Researcher: The target is a GAF domain-containing protein from Paenibacillus: MKKIQELFDRLRTETGSDFVGIAVTDGSHRQGRWIGASGSQNDRYRHMVLKPGRGLAGTALLTARSVTGRAGSGPRASGSAECPLMLAEGLSSAAAVPIRHLGRMLGVLYVGMRQEHEYTSGSLTVLEARAETIGGQLRDGGFAGEPHRNHS

The starting minibinder is: SERVKELLGTPVKTKKELQDVIFEGHLAIDSKKEYKKFIRKLVRKNGFPDPEYWVNFAFDTYKELPDN

Modeller: All structures and binding outcomes here are computed, not measured.

Researcher: What happens on changing the binder's phenylalanine 59 to tryptophan and tyrosine 62 to lysine?

Modeller: The mutant is predicted to bind far more weakly, with no reliable placement. Phe59's backbone originally hydrogen-bonds to target Lys51, while Tyr62 rests against target Arg44, His47 and Met48. Lysine might be repelled by Arg44, but either replacement could be responsible.

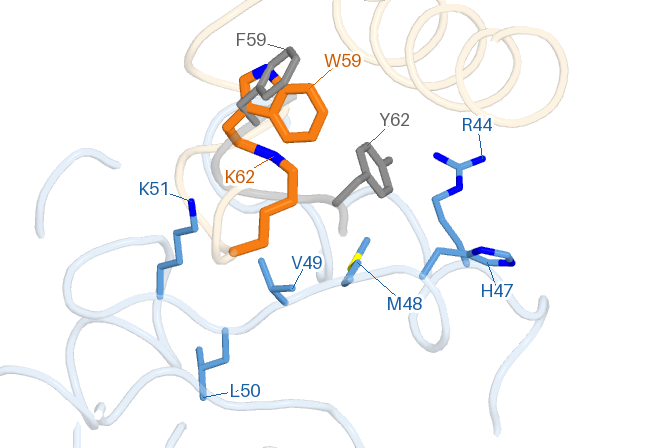
Binder Trp59 and Lys62, overlaid on the baseline pose near target Arg44, His47, Met48 and Lys51, with old side chains gray, new ones orange and target residues blue. Throughout, dashed lines are the polar contacts of just the one model drawn; the text follows the consensus of the predictions, so the two can differ.

Researcher: What about lysine 16 to glutamate, leucine 27 to phenylalanine, aspartate 60 to asparagine and tyrosine 62 to lysine?

Modeller: Predicted affinity is much lower, and the pose is again uncertain. In the baseline, Lys16 touches target Leu87, Leu27 touches target His47, and Asp60 forms salt bridges with target Lys51 and Arg54. Neutralizing Asp60 and removing Tyr62's ring are both plausible causes.

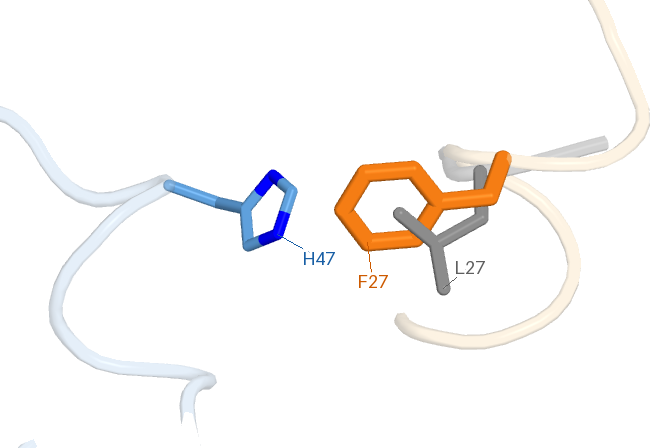
Binder Phe27, overlaid on the baseline pose beside target His47.

Researcher: And glutamine 19 to aspartate with glutamate 64 to proline?

Modeller: The modelled interaction gets stronger, so this becomes the baseline. Asp19, in helix 2, keeps glutamine's contact with target Leu87 and adds a salt bridge to target Arg44. Binder Lys15 and Tyr53 also engage target Glu82, though Leu27 and Phe59 loosen their contacts. Loop position 64 makes no lasting contact either way. The new charge pairs probably help, but proline may contribute.

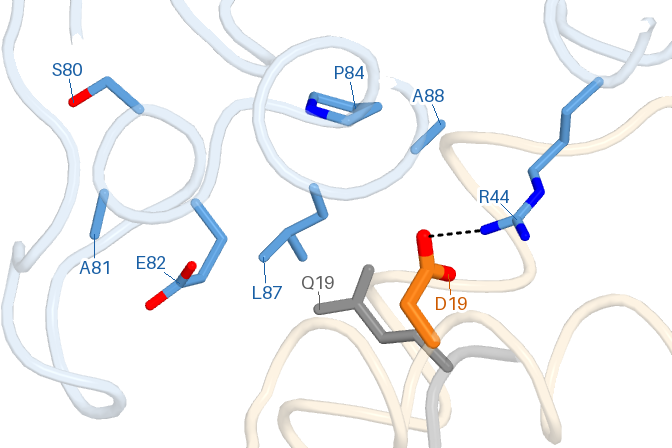
Binder Asp19 with target Arg44, Glu82 and Leu87.

Researcher: Suppose we change aspartate 19 to arginine, leucine 27 to alanine, aspartate 50 to phenylalanine and aspartate 60 to leucine?

Modeller: That ranks far lower, without a dependable pose. Leu27 and Asp50 had little or no target contact, whereas Asp19 paired with target Arg44, and Asp60 with target Lys51 and Arg54. Removing acids from this positive surface is the likeliest explanation.

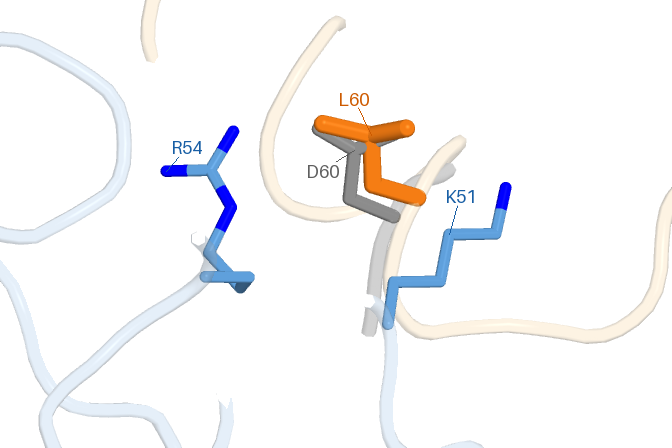
Binder Leu60, overlaid on the baseline pose near target Lys51 and Arg54.

Researcher: How about lysine 15 to arginine, leucine 27 to alanine, asparagine 56 to threonine and aspartate 60 to valine?

Modeller: By the model, it is much less likely to bind. Arg15 preserves the bridge to target Glu82, and positions 27 and 56 lose only glancing contacts. Val60, in helix 4, still touches target Arg54 but cannot form salt bridges, making it the main suspect.

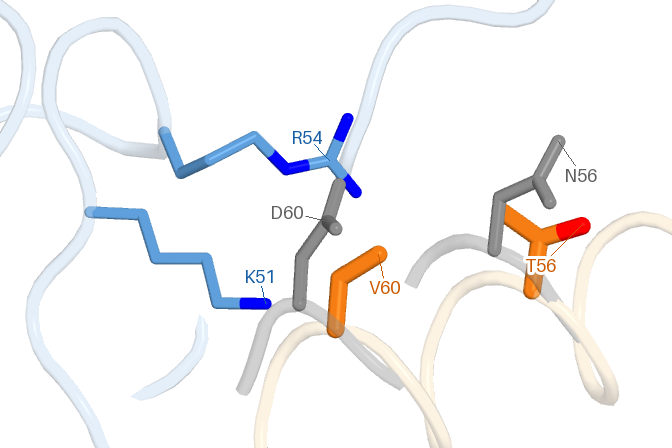
Binder Val60 and Thr56 near target Lys51 and Arg54.

Researcher: What does phenylalanine 23 to tyrosine do alone?

Modeller: It is predicted to bind more weakly. The helix 2 ring still lies against target Arg44 and His47, and gains a hydrogen bond to His47. These contacts don't explain the decline, though stripping water from a hydroxyl can cost more than its bond repays.

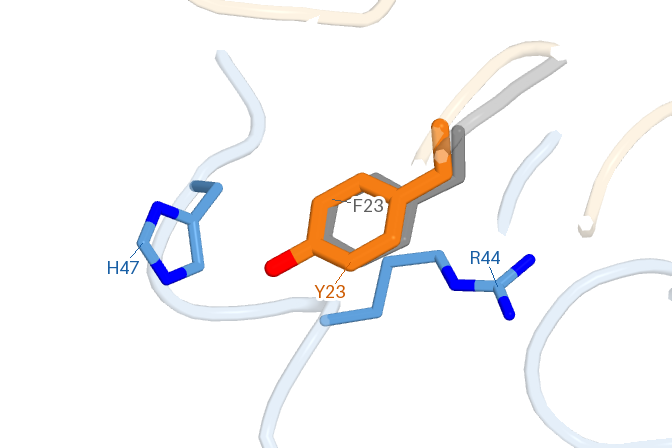
Binder Tyr23 with target Arg44 and His47.

Researcher: And lysine 15 to tryptophan?

Modeller: Predicted affinity is lower. This helix 2 position trades its salt bridge with target Glu82 for packing against target Ala81, and binder Tyr53 stops packing against Glu82. Nonpolar bulk seems a poor substitute for the charge.

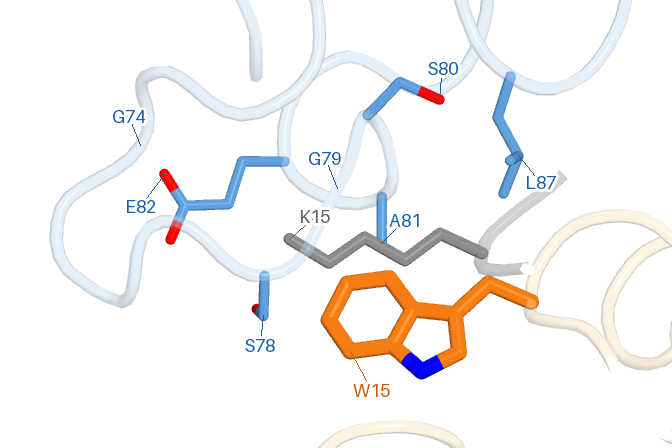
Binder Trp15 near target Ala81 and Glu82.

Researcher: What about phenylalanine 59 to leucine?

Modeller: This ranks higher and becomes the baseline. Phe59 only grazed target Lys51, and leucine has no persistent target contact, although binder Tyr53 now touches target Ser80. The benefit looks indirect, perhaps reflecting how helix 4 settles.

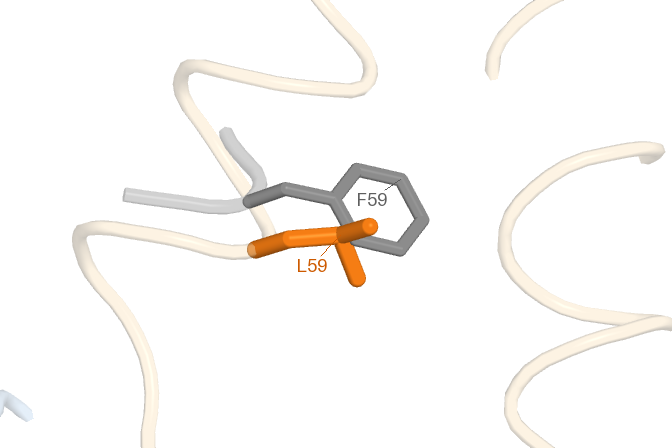
Binder Leu59, with no target residue close enough to draw.

Researcher: Take aspartate 19 to asparagine, aspartate 60 to serine, tyrosine 62 to isoleucine and lysine 63 to arginine. What follows?

Modeller: The modelled interaction gets much weaker. Asn19 loses the bridge to target Arg44, and Ser60 offers only a hydrogen bond to target Arg54. Ile62 touches target His47 but no longer Arg44 or Met48, while Arg63 retains the backbone bond to His47. Lost charge and lost packing may both matter.

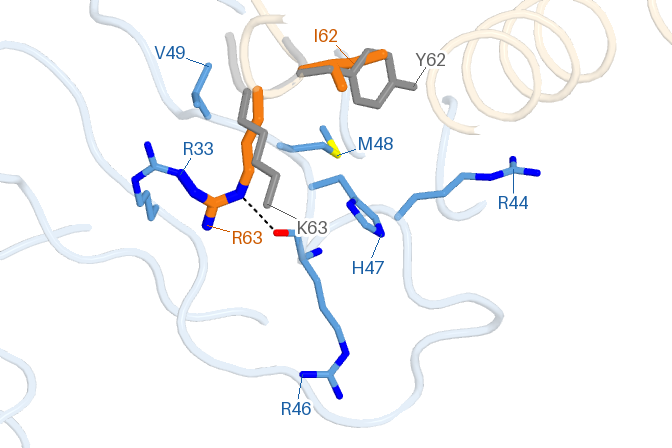
Binder Arg63 and Ile62 near target Arg44, His47 and Met48.

Researcher: And lysine 63 to tryptophan alone?

Modeller: It ranks far lower. This loop position loses its backbone hydrogen bond with target His47 and bonds to target Lys51 instead, while binder Pro64 and Leu65 find new contacts. The bulky ring apparently shifts the loop into a less favorable arrangement.

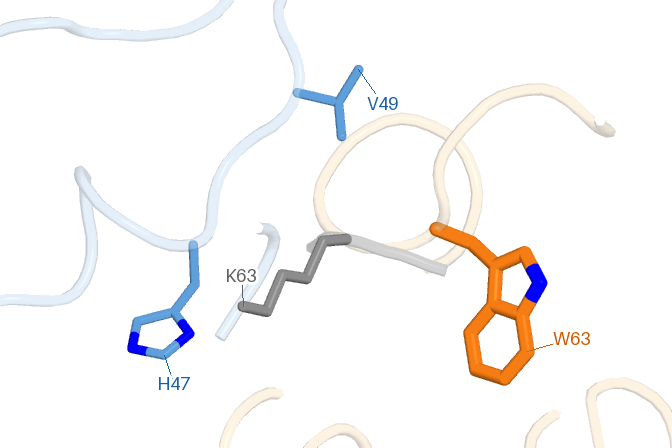
Binder Trp63 near target His47 and Val49.

Researcher: What of lysine 15 to isoleucine, lysine 16 to phenylalanine, tyrosine 53 to lysine and tyrosine 62 to alanine?

Modeller: Binding is predicted to be far weaker, and no trustworthy pose emerges. Lys16 sat near the like charge of target Arg44, but Lys15 and Tyr53 held target Glu82, and Tyr62 covered target Arg44, His47 and Met48. Both patches change together, so blame can't be assigned.

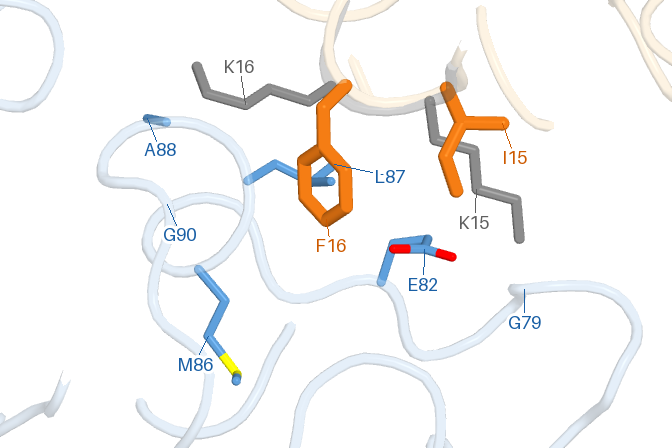
Binder Phe16 and Ile15, overlaid on the baseline pose near target Glu82 and Leu87.

Researcher: How does aspartate 20 to tryptophan fare?

Modeller: Predicted affinity falls sharply. Asp20, in helix 2, formed a salt bridge with target Arg44, which tryptophan merely brushes. Binder Tyr62 also loses contact with that arginine, suggesting the acid helps organize the neighboring packing.

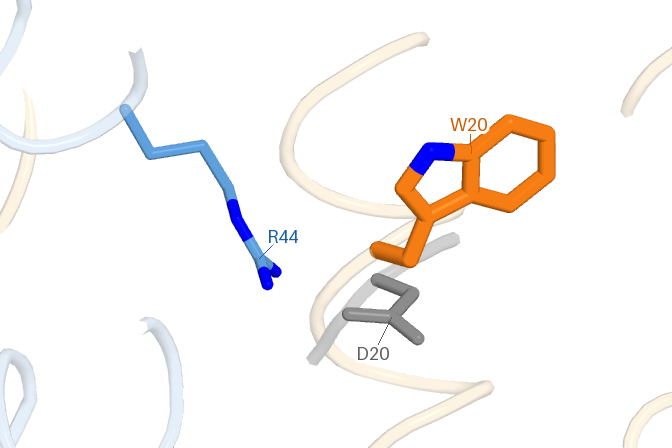
Binder Trp20 beside target Arg44.

Researcher: What about valine 12 to alanine, tyrosine 35 to phenylalanine, asparagine 56 to aspartate and phenylalanine 57 to tryptophan?

Modeller: This mutant is predicted to bind more tightly and becomes the baseline. Trp57, in helix 4, keeps phenylalanine's packing against target Glu82, Pro84 and Leu87, reaches target Arg54, and hydrogen-bonds to Glu82's backbone. Positions 12 and 35 stay off the interface, and 56 still only skims Arg54. Tryptophan's larger ring and NH donor plausibly help, but their effect isn't isolated.

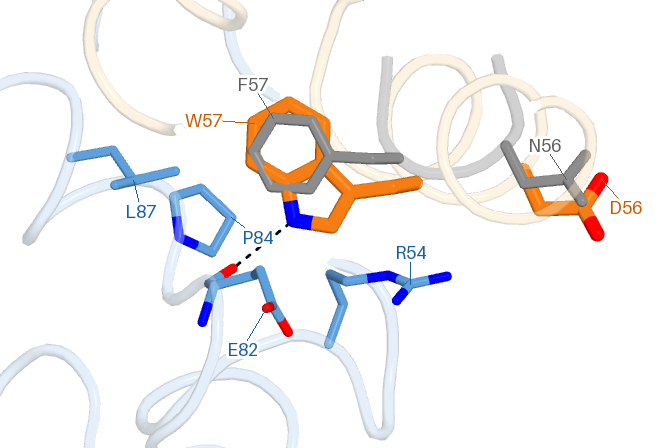
Binder Trp57 and Asp56 with target Arg54, Glu82, Pro84 and Leu87.

Researcher: And threonine 61 to alanine?

Modeller: The model makes it much less likely to bind. This helix 4 residue keeps its backbone bond with target Val49 and its contact with target Pro84, but no longer reaches target Met48. Binder Tyr53 also releases target Glu82. Threonine probably fills space that alanine cannot.

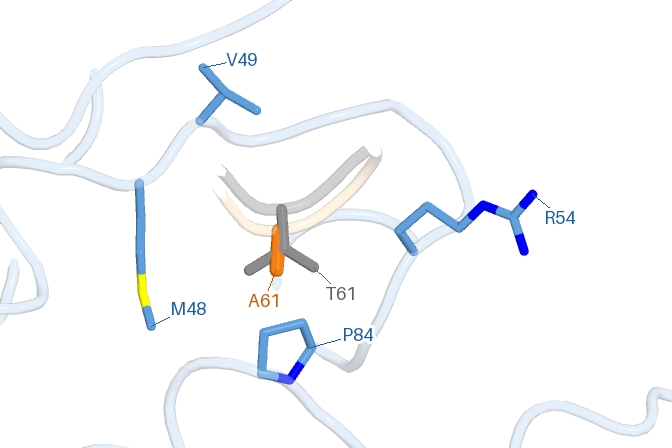
Binder Ala61 near target Met48, Val49 and Pro84.

Researcher: Suppose we change aspartate 20 to arginine and tyrosine 53 to histidine?

Modeller: The result ranks far lower. Arg20 replaces the salt bridge to target Arg44 with a faint contact between like charges. Tyr53 lay against target Arg76 and hydrogen-bonded to target Glu82, whereas the shorter histidine scarcely reaches Glu82. Either loss could account for it.

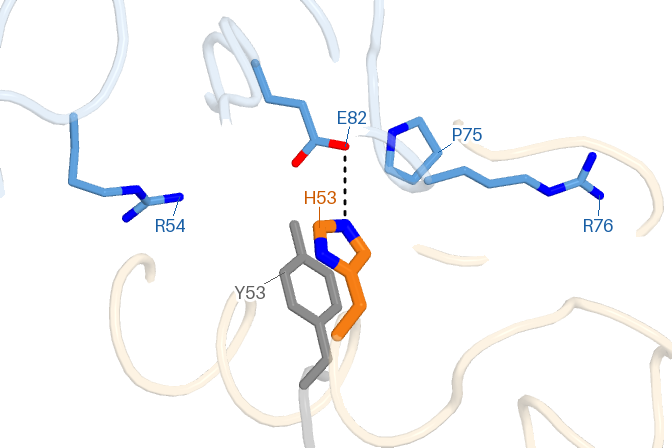
Binder His53 near target Arg76 and Glu82.

Researcher: What does lysine 15 to alanine do?

Modeller: The modelled interaction weakens greatly. Alanine only brushes target Leu87, giving up the bridge to target Glu82, and binder Tyr53 and Trp54 stop packing against that glutamate. As with tryptophan here, losing the positive charge seems to unsettle the patch.

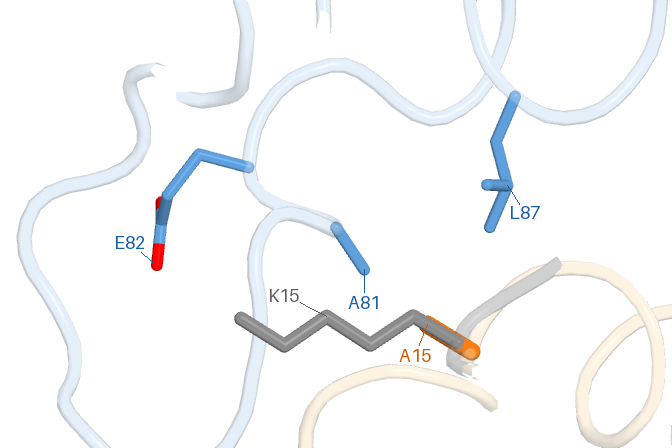
Binder Ala15 near target Glu82 and Leu87.

Researcher: And lysine 15 to serine with tyrosine 62 to tryptophan?

Modeller: Predicted affinity is much lower. Trp62 preserves tyrosine's contacts with target Arg44, His47 and Met48, but Ser15 and binder Tyr53 lose hold of target Glu82. The alanine result points toward position 15, without clearing Trp62.

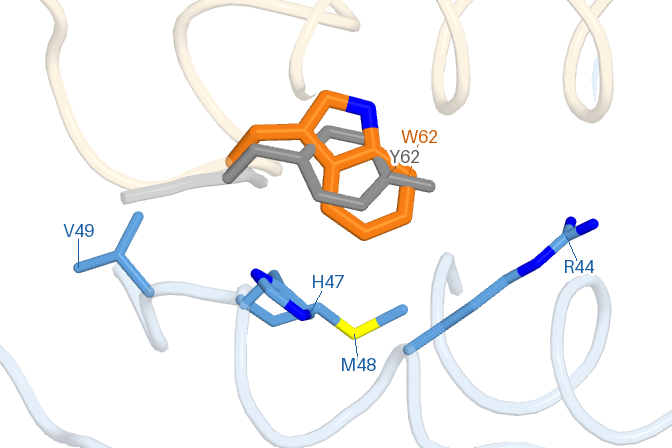
Binder Trp62 with target Arg44, His47 and Met48.

Researcher: Which design is best overall?

Modeller: The baseline carrying Ala12, Asp19, Phe35, Asp56, Trp57, Leu59 and Pro64 ranks far above the start, with a confidently predicted interface. Its sequence is: SERVKELLGTPAKTKKELDDVIFEGHLAIDSKKEFKKFIRKLVRKNGFPDPEYWVDWALDTYKPLPDN

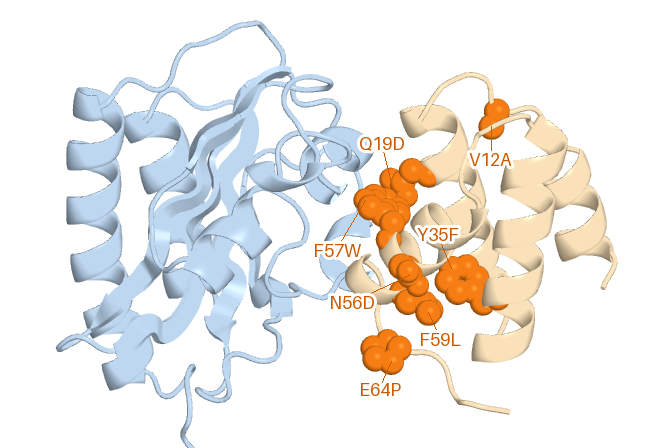
The final complex, with the target pale blue, the binder pale orange and side chains changed from the start as orange spheres.

Researcher: What does this target want from a binder?

Modeller: The predictions favor matched charges: acids at binder positions 19 and 20 for target Arg44, an acid at 60 near target Lys51 and Arg54, and lysine at 15 for target Glu82. They also favor aromatic packing, with Phe23 and Tyr62 against target Arg44 and His47, and Tyr53 and Trp57 around Glu82. Thr61 fits against target Met48 and Pro84, while the backbones of 61 and 63 bond to target Val49 and His47. Leucine is preferred to phenylalanine at 59, just off the interface.

Single replacements argue against tryptophan at 15, 20 or 63, alanine at 15 or 61, and tyrosine at 23. Removing the acids at 19 and 60 or the rings at 53 and 62 also looks unfavorable, though that evidence comes only from combined replacements.